Reshaping a nanobody against a phasin

The target is a phasin, one of the proteins that coat the polyester storage granules of bacteria. The site is near the C-terminal end of the chain shown here, where a loop lies beside helices.

The target sequence is: MALDLTHTASIFKTDILSAVKNVTSKDLPAAAGFAQSQLQSLAQQSALVAGMIEANAFTPAEQIFYLDGLEQMAKGFAQTVIQVIEIEIEKLINAVVSAIYDAINSVAGVALVAPRVTA

The starting binder, a nanobody of 126 residues, is: QVQLVESGGGLVQAGGSLRLSCAASGRTLDDYAIGWFRQAQGKEREFVATIVWYDGSTYYTNSVKGRFTISRDDATNTVYLQMNSLKPEDTAIYYCAALRITYPGLRVEAETMDYWGQGTQVTVSS

Numbering runs sequentially along each chain, with no antibody scheme. All structures and effects on binding here are computed by a model, and none is measured.

At the start, the binder's CDR3 loop lies along the target's loop, with backbone hydrogen bonds from Gly105 and Leu106 to target Val113 and from Val108 to target Ala111. CDR3 also reaches the target's helical Gln63 and Ile64, while CDR2 meets target Ala114 and Arg116. Every swap below is in the binder, and each mutant is built on and compared with the best design so far.

Is p.Ser57Lys likely to be harmful to binding? No, it is predicted to help. Ser57 in CDR2 has no lasting contact with the target, whereas lysine forms a hydrogen bond to target Ser98 and a salt bridge with target Asp102. Its length and positive charge probably let it reach a polar patch of helix that serine cannot. Lys57 is carried forward.

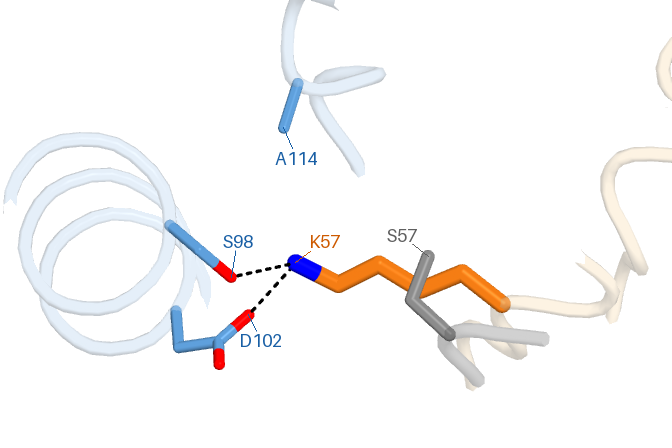
The p.Ser57Lys swap near target Ser98, Asp102 and Ala114, with the old side chain in gray, the new one in orange and target residues in blue. Dashes in these pictures mark polar contacts in a single prediction; the text goes by what most predictions agree on, which may be fewer bonds.

Could p.Lys57Tyr/p.Val108Tyr boost binding? No, predicted binding falls sharply, and the model cannot place the binder with confidence. Tyrosine lacks the charge for the salt bridge to target Asp102, and a ring at binder position 108 may crowd target Ala111. Either swap could be responsible, and both are dropped.

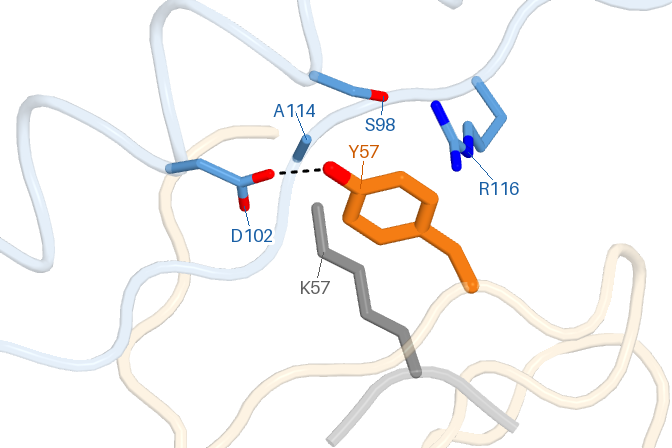
The p.Lys57Tyr swap with target Ser98, Asp102, Ala114 and Arg116.

Does p.Leu106Ile/p.Arg107Asn weaken binding? No, the model predicts stronger binding. In CDR3, Ile106 keeps the backbone bond to target Val113 and now also nestles against that residue. Asn107 still touches target Leu112, but trades arginine's hydrogen bond to target Gln63 for one to the backbone of target Ala111. Binder Gly105 lets go of Gln63 too. A closer grip on the target's loop seems to outweigh those lost bonds to the helix, and both swaps stay.

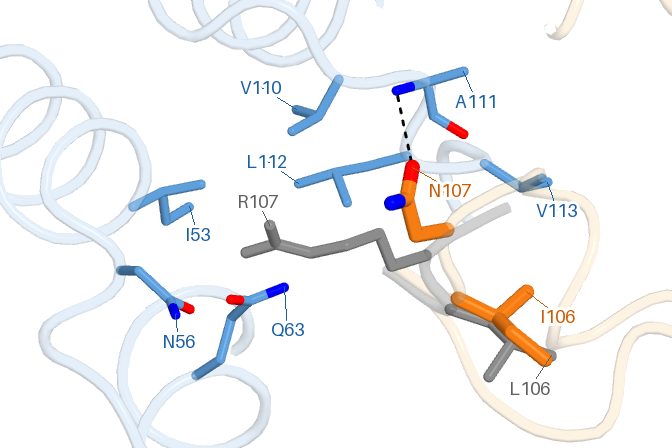
The p.Leu106Ile/p.Arg107Asn swaps with target Gln63, Ala111, Leu112 and Val113.

Does p.Val108Met improve binding to the target? No, it makes predicted binding worse. The backbone bond to target Ala111 survives, and the longer side chain adds nonpolar contact with target Ala111 and Val113. That looks like a gain, so the contacts do not explain the result. Val108 remains in place.

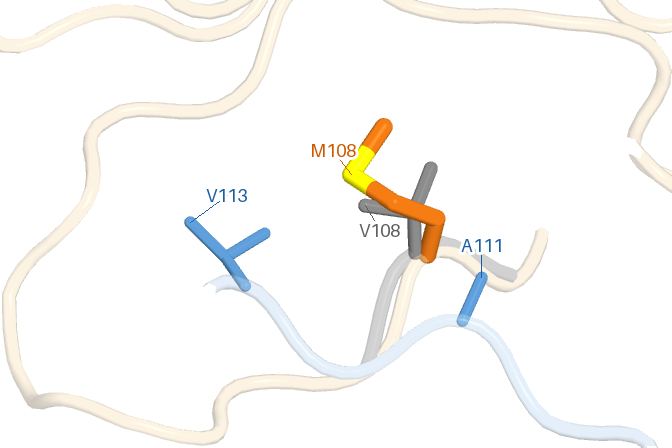
The p.Val108Met swap with target Ala111 and Val113.

Does p.Val108Met/p.Glu109Thr/p.Glu111Asp leave the binder's affinity intact? Predicted affinity actually increases. Met108 makes the same contacts as in the previous mutant, and binder positions 109 and 111 do not engage the target before or after. Since methionine alone loses ground, the difference lies with the other two swaps, singly or together. They remove one negative charge and shorten two side chains, perhaps altering how CDR3 sits. All three are carried forward.

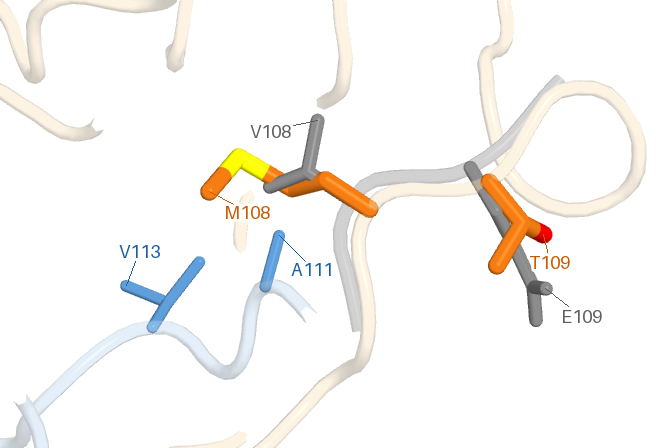
The p.Val108Met/p.Glu109Thr swaps with target Ala111 and Val113.

Hypothetically, would p.Tyr54Trp/p.Gly105Asn make this binder better or worse? Worse, by the model's estimate. Tryptophan in CDR2 leans on target Arg116 as tyrosine does. The binder's new Asn105 keeps the backbone bond to target Val113 and touches target Leu67 and Tyr101, but binder Tyr103 loses contact with target Ile64. A side chain in place of glycine may nudge CDR3 aside, although the two swaps cannot be separated. Neither is kept.

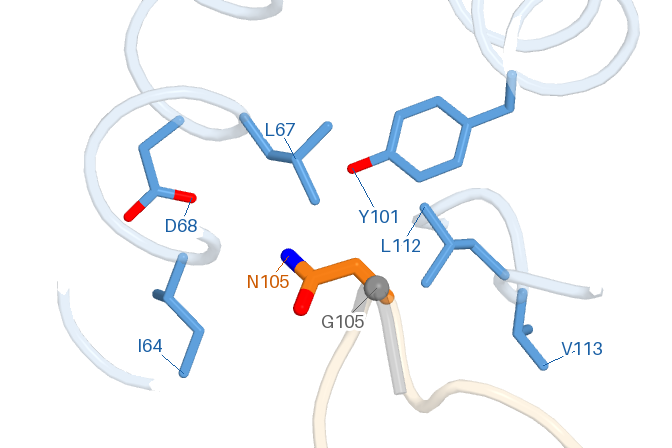
The p.Gly105Asn swap with target Ile64, Leu67, Tyr101 and Val113.

Is p.Tyr54Ile/p.Ile101Trp/p.Tyr103Trp likely to be harmful to binding? Yes, it is predicted to be very harmful, and no reliable arrangement of the complex emerges. The three original residues rest against target Arg116, Val113 and Ile64, respectively. Two bulky tryptophans in CDR3 may be more than this surface can fit, but there is no trustworthy structure in which to check. The mutant is set aside.

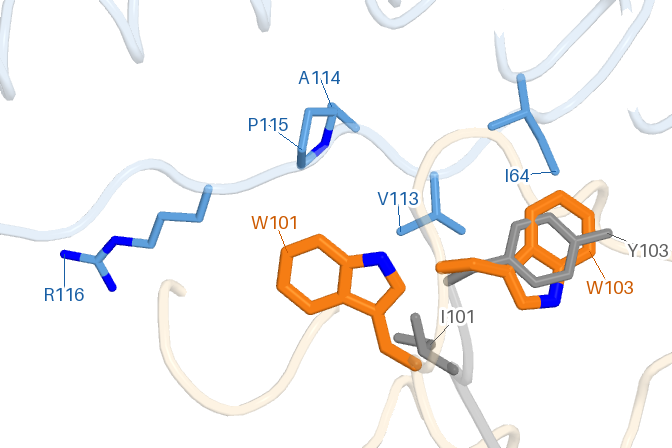
The p.Ile101Trp/p.Tyr103Trp swaps with target Ile64, Val113 and Pro115.

Could p.Val52Ile/p.Tyr54Ser/p.Gly105Asn boost binding? No, it is predicted to reduce binding a great deal. In CDR2, Val52 grazes target Val113 and Tyr54 meets target Arg116, while neither replacement holds a contact. Binder Lys57 also slips off target Ala114. Binder Asn105 keeps its backbone bond and adds a hydrogen bond to target Tyr101, which apparently cannot offset the other changes. The best design so far stands.

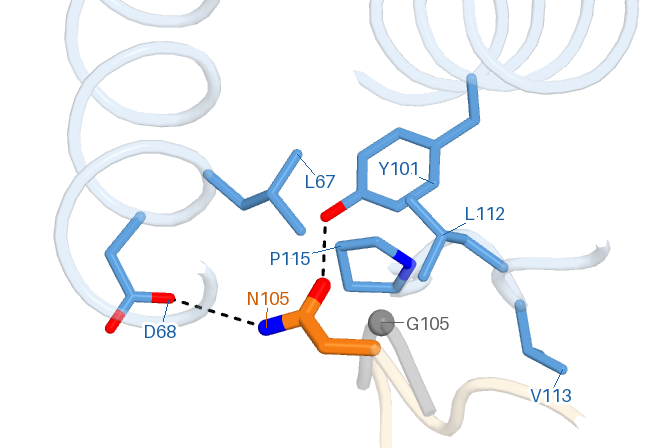
The p.Gly105Asn swap with target Leu67, Tyr101 and Val113.

Does p.Gly105Leu/p.Ile106Phe weaken binding? Yes, severely in the prediction, which leaves the binder's position uncertain. Both original residues make backbone bonds to target Val113, so the chains run very close here. Two larger side chains could hold them apart, though either one might be enough. Both swaps are discarded.

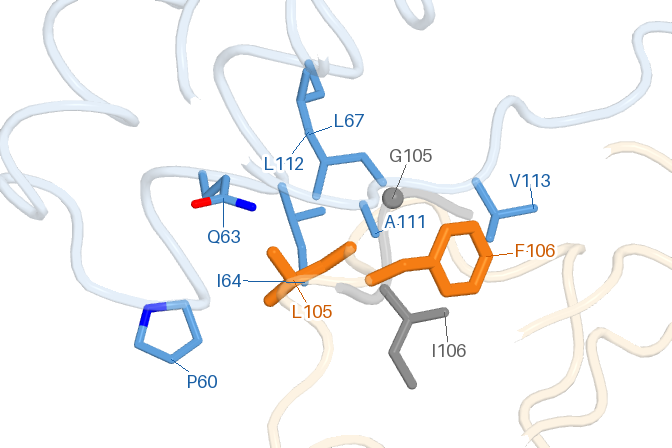
The p.Gly105Leu/p.Ile106Phe swaps with target Gln63, Ile64, Leu67 and Val113.

Does p.Val52Tyr/p.Tyr54Ile/p.Tyr103Phe improve binding to the target? No, computed binding is far worse. Binder Tyr52 reaches target Val113 and Arg116 and hydrogen bonds to the backbone of target Ala114. Ile54 leaves target Arg116, and Phe103 keeps the contact with target Ile64.

Nearby, binder Asp55 gains a salt bridge with target Arg116, but binder Lys57 loses target Ser98 and Ala114, and binder Tyr59 shifts from target Val113 to target Asn105. The new ring at position 52 may be gaining its contacts at the expense of more useful neighbours. None of these swaps is kept.

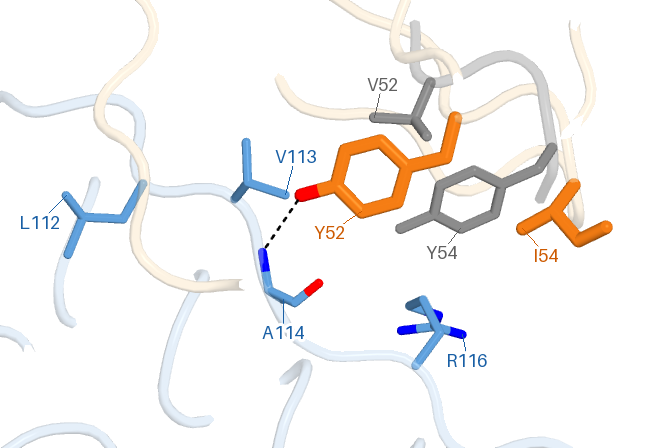
The p.Val52Tyr/p.Tyr54Ile swaps with target Val113, Ala114 and Arg116.

Does p.Tyr54Asp/p.Pro104Ile/p.Gly105Ile leave affinity intact? No, predicted affinity drops steeply, and the model finds no convincing fit. Aspartate might seem a natural partner for target Arg116, but it arrives with two changes to the CDR3 residues beside target Pro115 and Val113. Proline and glycine often shape a tight turn, which two branched isoleucines could struggle to copy. The cause stays unresolved, and the mutant is dropped.

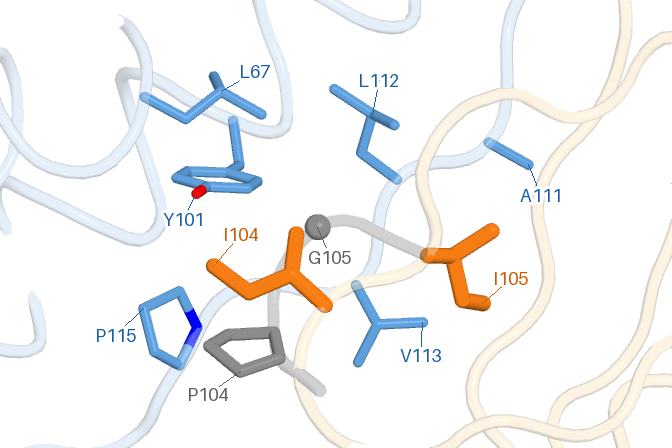
The p.Pro104Ile/p.Gly105Ile swaps with target Tyr101, Val113 and Pro115.

Hypothetically, would p.Tyr59Asn make this binder better or worse? The prediction is worse. Tyr59 in CDR2 lays its ring against target Val113 and hydrogen bonds to the backbone of target Ala114. Asparagine does neither, touching target Asn105 instead, and binder Lys57 loses its contact with target Ala114. This lone swap suggests that the position needs tyrosine's combination of reach, nonpolar surface and polar tip. Tyr59 stays.

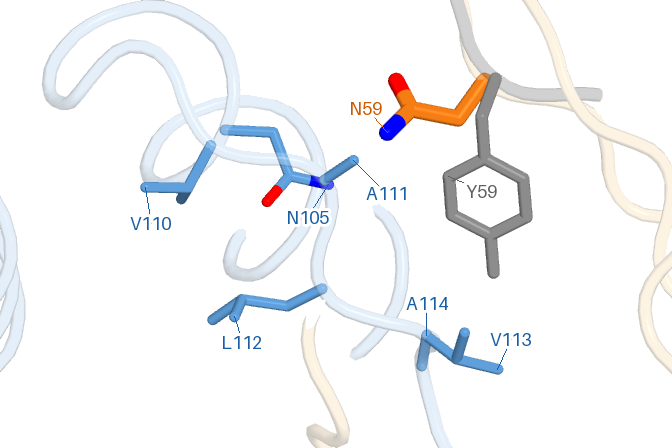
The p.Tyr59Asn swap with target Asn105, Val113 and Ala114.

Is p.Lys57Ser/p.Asn107Arg likely to be harmful to binding? Yes, it is expected to hurt. Both swaps restore starting residues. Arg107 and Gly105 of the binder regain their hydrogen bonds to target Gln63, but the side-chain bond to the backbone of target Ala111 goes, as do all of lysine's contacts with target Ser98, Asp102 and Ala114. This fits the earlier gain from lysine, while leaving Asn107's own contribution open. Lys57 and Asn107 are retained.

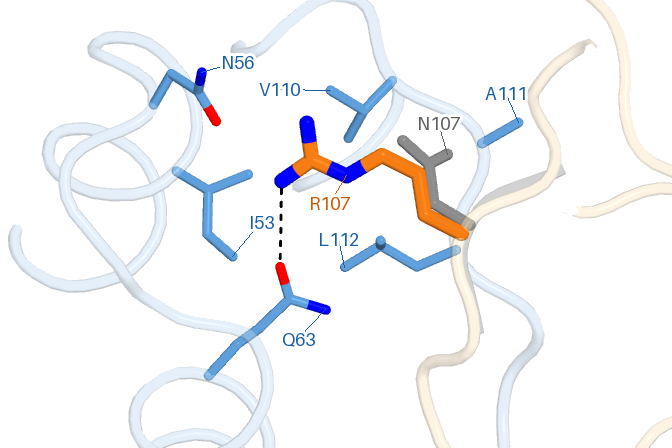
The p.Asn107Arg swap with target Gln63, Ala111 and Leu112.

Could p.Asp55Glu/p.Gly105Tyr boost binding? No, predicted binding falls drastically, and the model offers no dependable docking. Lengthening Asp55, which has no settled contact with the target, is a mild change. Putting a ring where glycine bonds to the backbone of target Val113 is the likelier problem, though it is not tested alone. Neither swap goes forward.

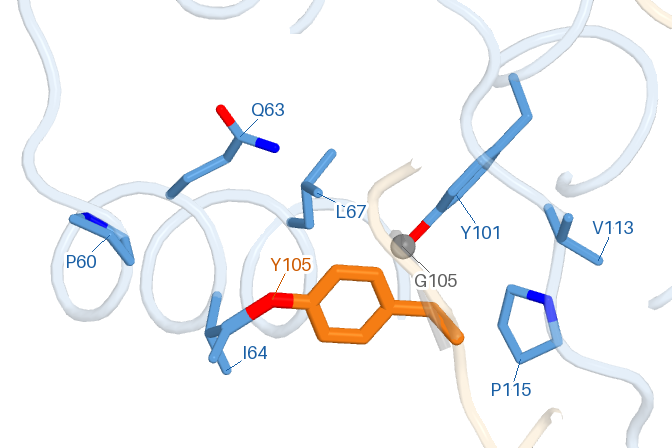
The p.Gly105Tyr swap with target Ile64, Leu67, Tyr101 and Val113.

Does p.Pro104Gly weaken binding? Yes, the predicted loss is large. Proline sits against target Pro115, whereas glycine only brushes that residue and target Tyr101, Val113 and Ala114. The effects spread: binder Ile106 loses its side-chain contact with target Val113, Lys57 leaves target Ala114, and framework Asn62 loses a hydrogen bond to the backbone of target Ser106. Proline's rigid ring probably both provides contact and holds CDR3 in shape, and it stays.

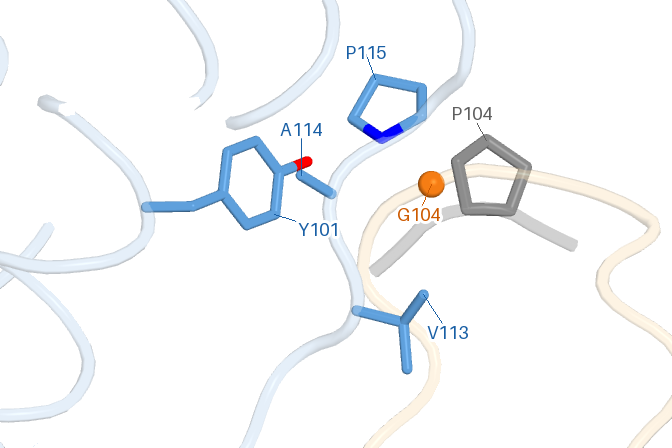
The p.Pro104Gly swap with target Tyr101, Val113, Ala114 and Pro115.

Does p.Tyr54Met/p.Thr102Pro improve binding to the target? Yes, according to the model. Met54 gives up tyrosine's contact with target Arg116, and binder Asp55 now lies against that arginine. Binder position 102 makes no lasting contact as threonine or proline. A second proline might stiffen CDR3, but the contacts do not account for the gain, and neither swap can claim it alone. Losing Tyr54 is evidently tolerable, so it need not explain the earlier setbacks. Both swaps are kept.

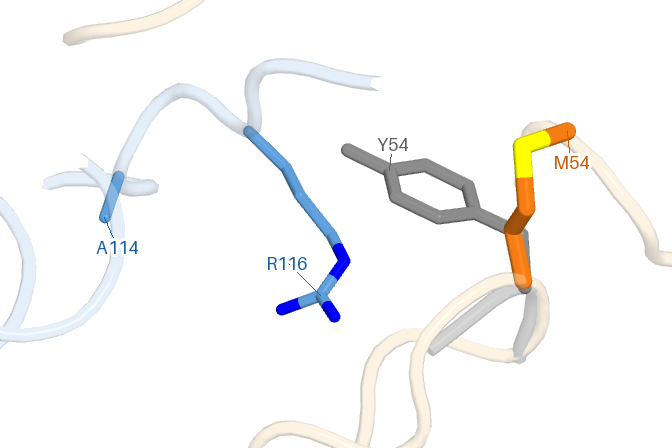
The p.Tyr54Met swap with target Ala114 and Arg116.

That mutant is the best design overall, with a confidently modelled interface and far better predicted binding than the start. It carries p.Tyr54Met/p.Ser57Lys/p.Thr102Pro/p.Leu106Ile/p.Arg107Asn/p.Val108Met/p.Glu109Thr/p.Glu111Asp.

Its sequence is: QVQLVESGGGLVQAGGSLRLSCAASGRTLDDYAIGWFRQAQGKEREFVATIVWMDGKTYYTNSVKGRFTISRDDATNTVYLQMNSLKPEDTAIYYCAALRIPYPGINMTADTMDYWGQGTQVTVSS

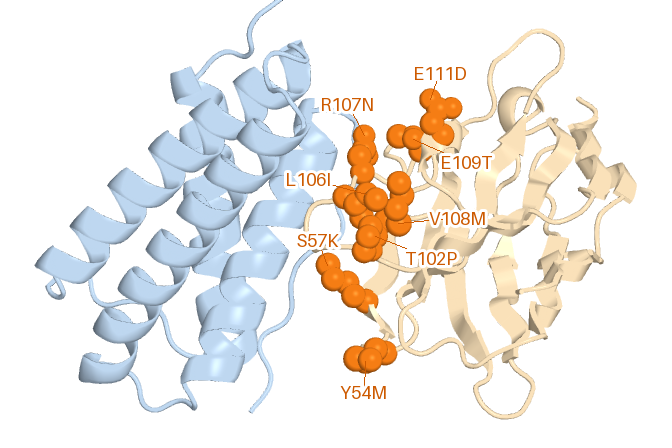
The whole final complex, with the target in pale blue, the binder in pale orange and the side chains that differ from the start as orange spheres.

So what does this target want? The predictions favor a binder that follows the target's loop from Ala111 to Arg116, pairing with its backbone through binder positions 105, 106 and 108. Around that pairing they favor a rigid proline at 104, glycine at 105, isoleucines at 101 and 106 against target Val113, and a short polar asparagine at 107. Binder Phe47 and Tyr103 supply aromatic contacts with target Ala111 and Ile64. In CDR2, the clearest preferences are a long, positive side chain at 57 for target Ser98 and Asp102, and a tyrosine at 59 for target Val113 and Ala114.

The predictions disfavor a flexible glycine at binder position 104 and a short polar residue at 59. Every mutant that replaces Gly105 or puts a new aromatic ring at 52, 101, 106 or 108 also fares worse, although always alongside other swaps. Met108 is favored only with Thr109 and Asp111 beside it, a reminder that extra contacts do not guarantee better predicted binding and that residues off the interface can matter.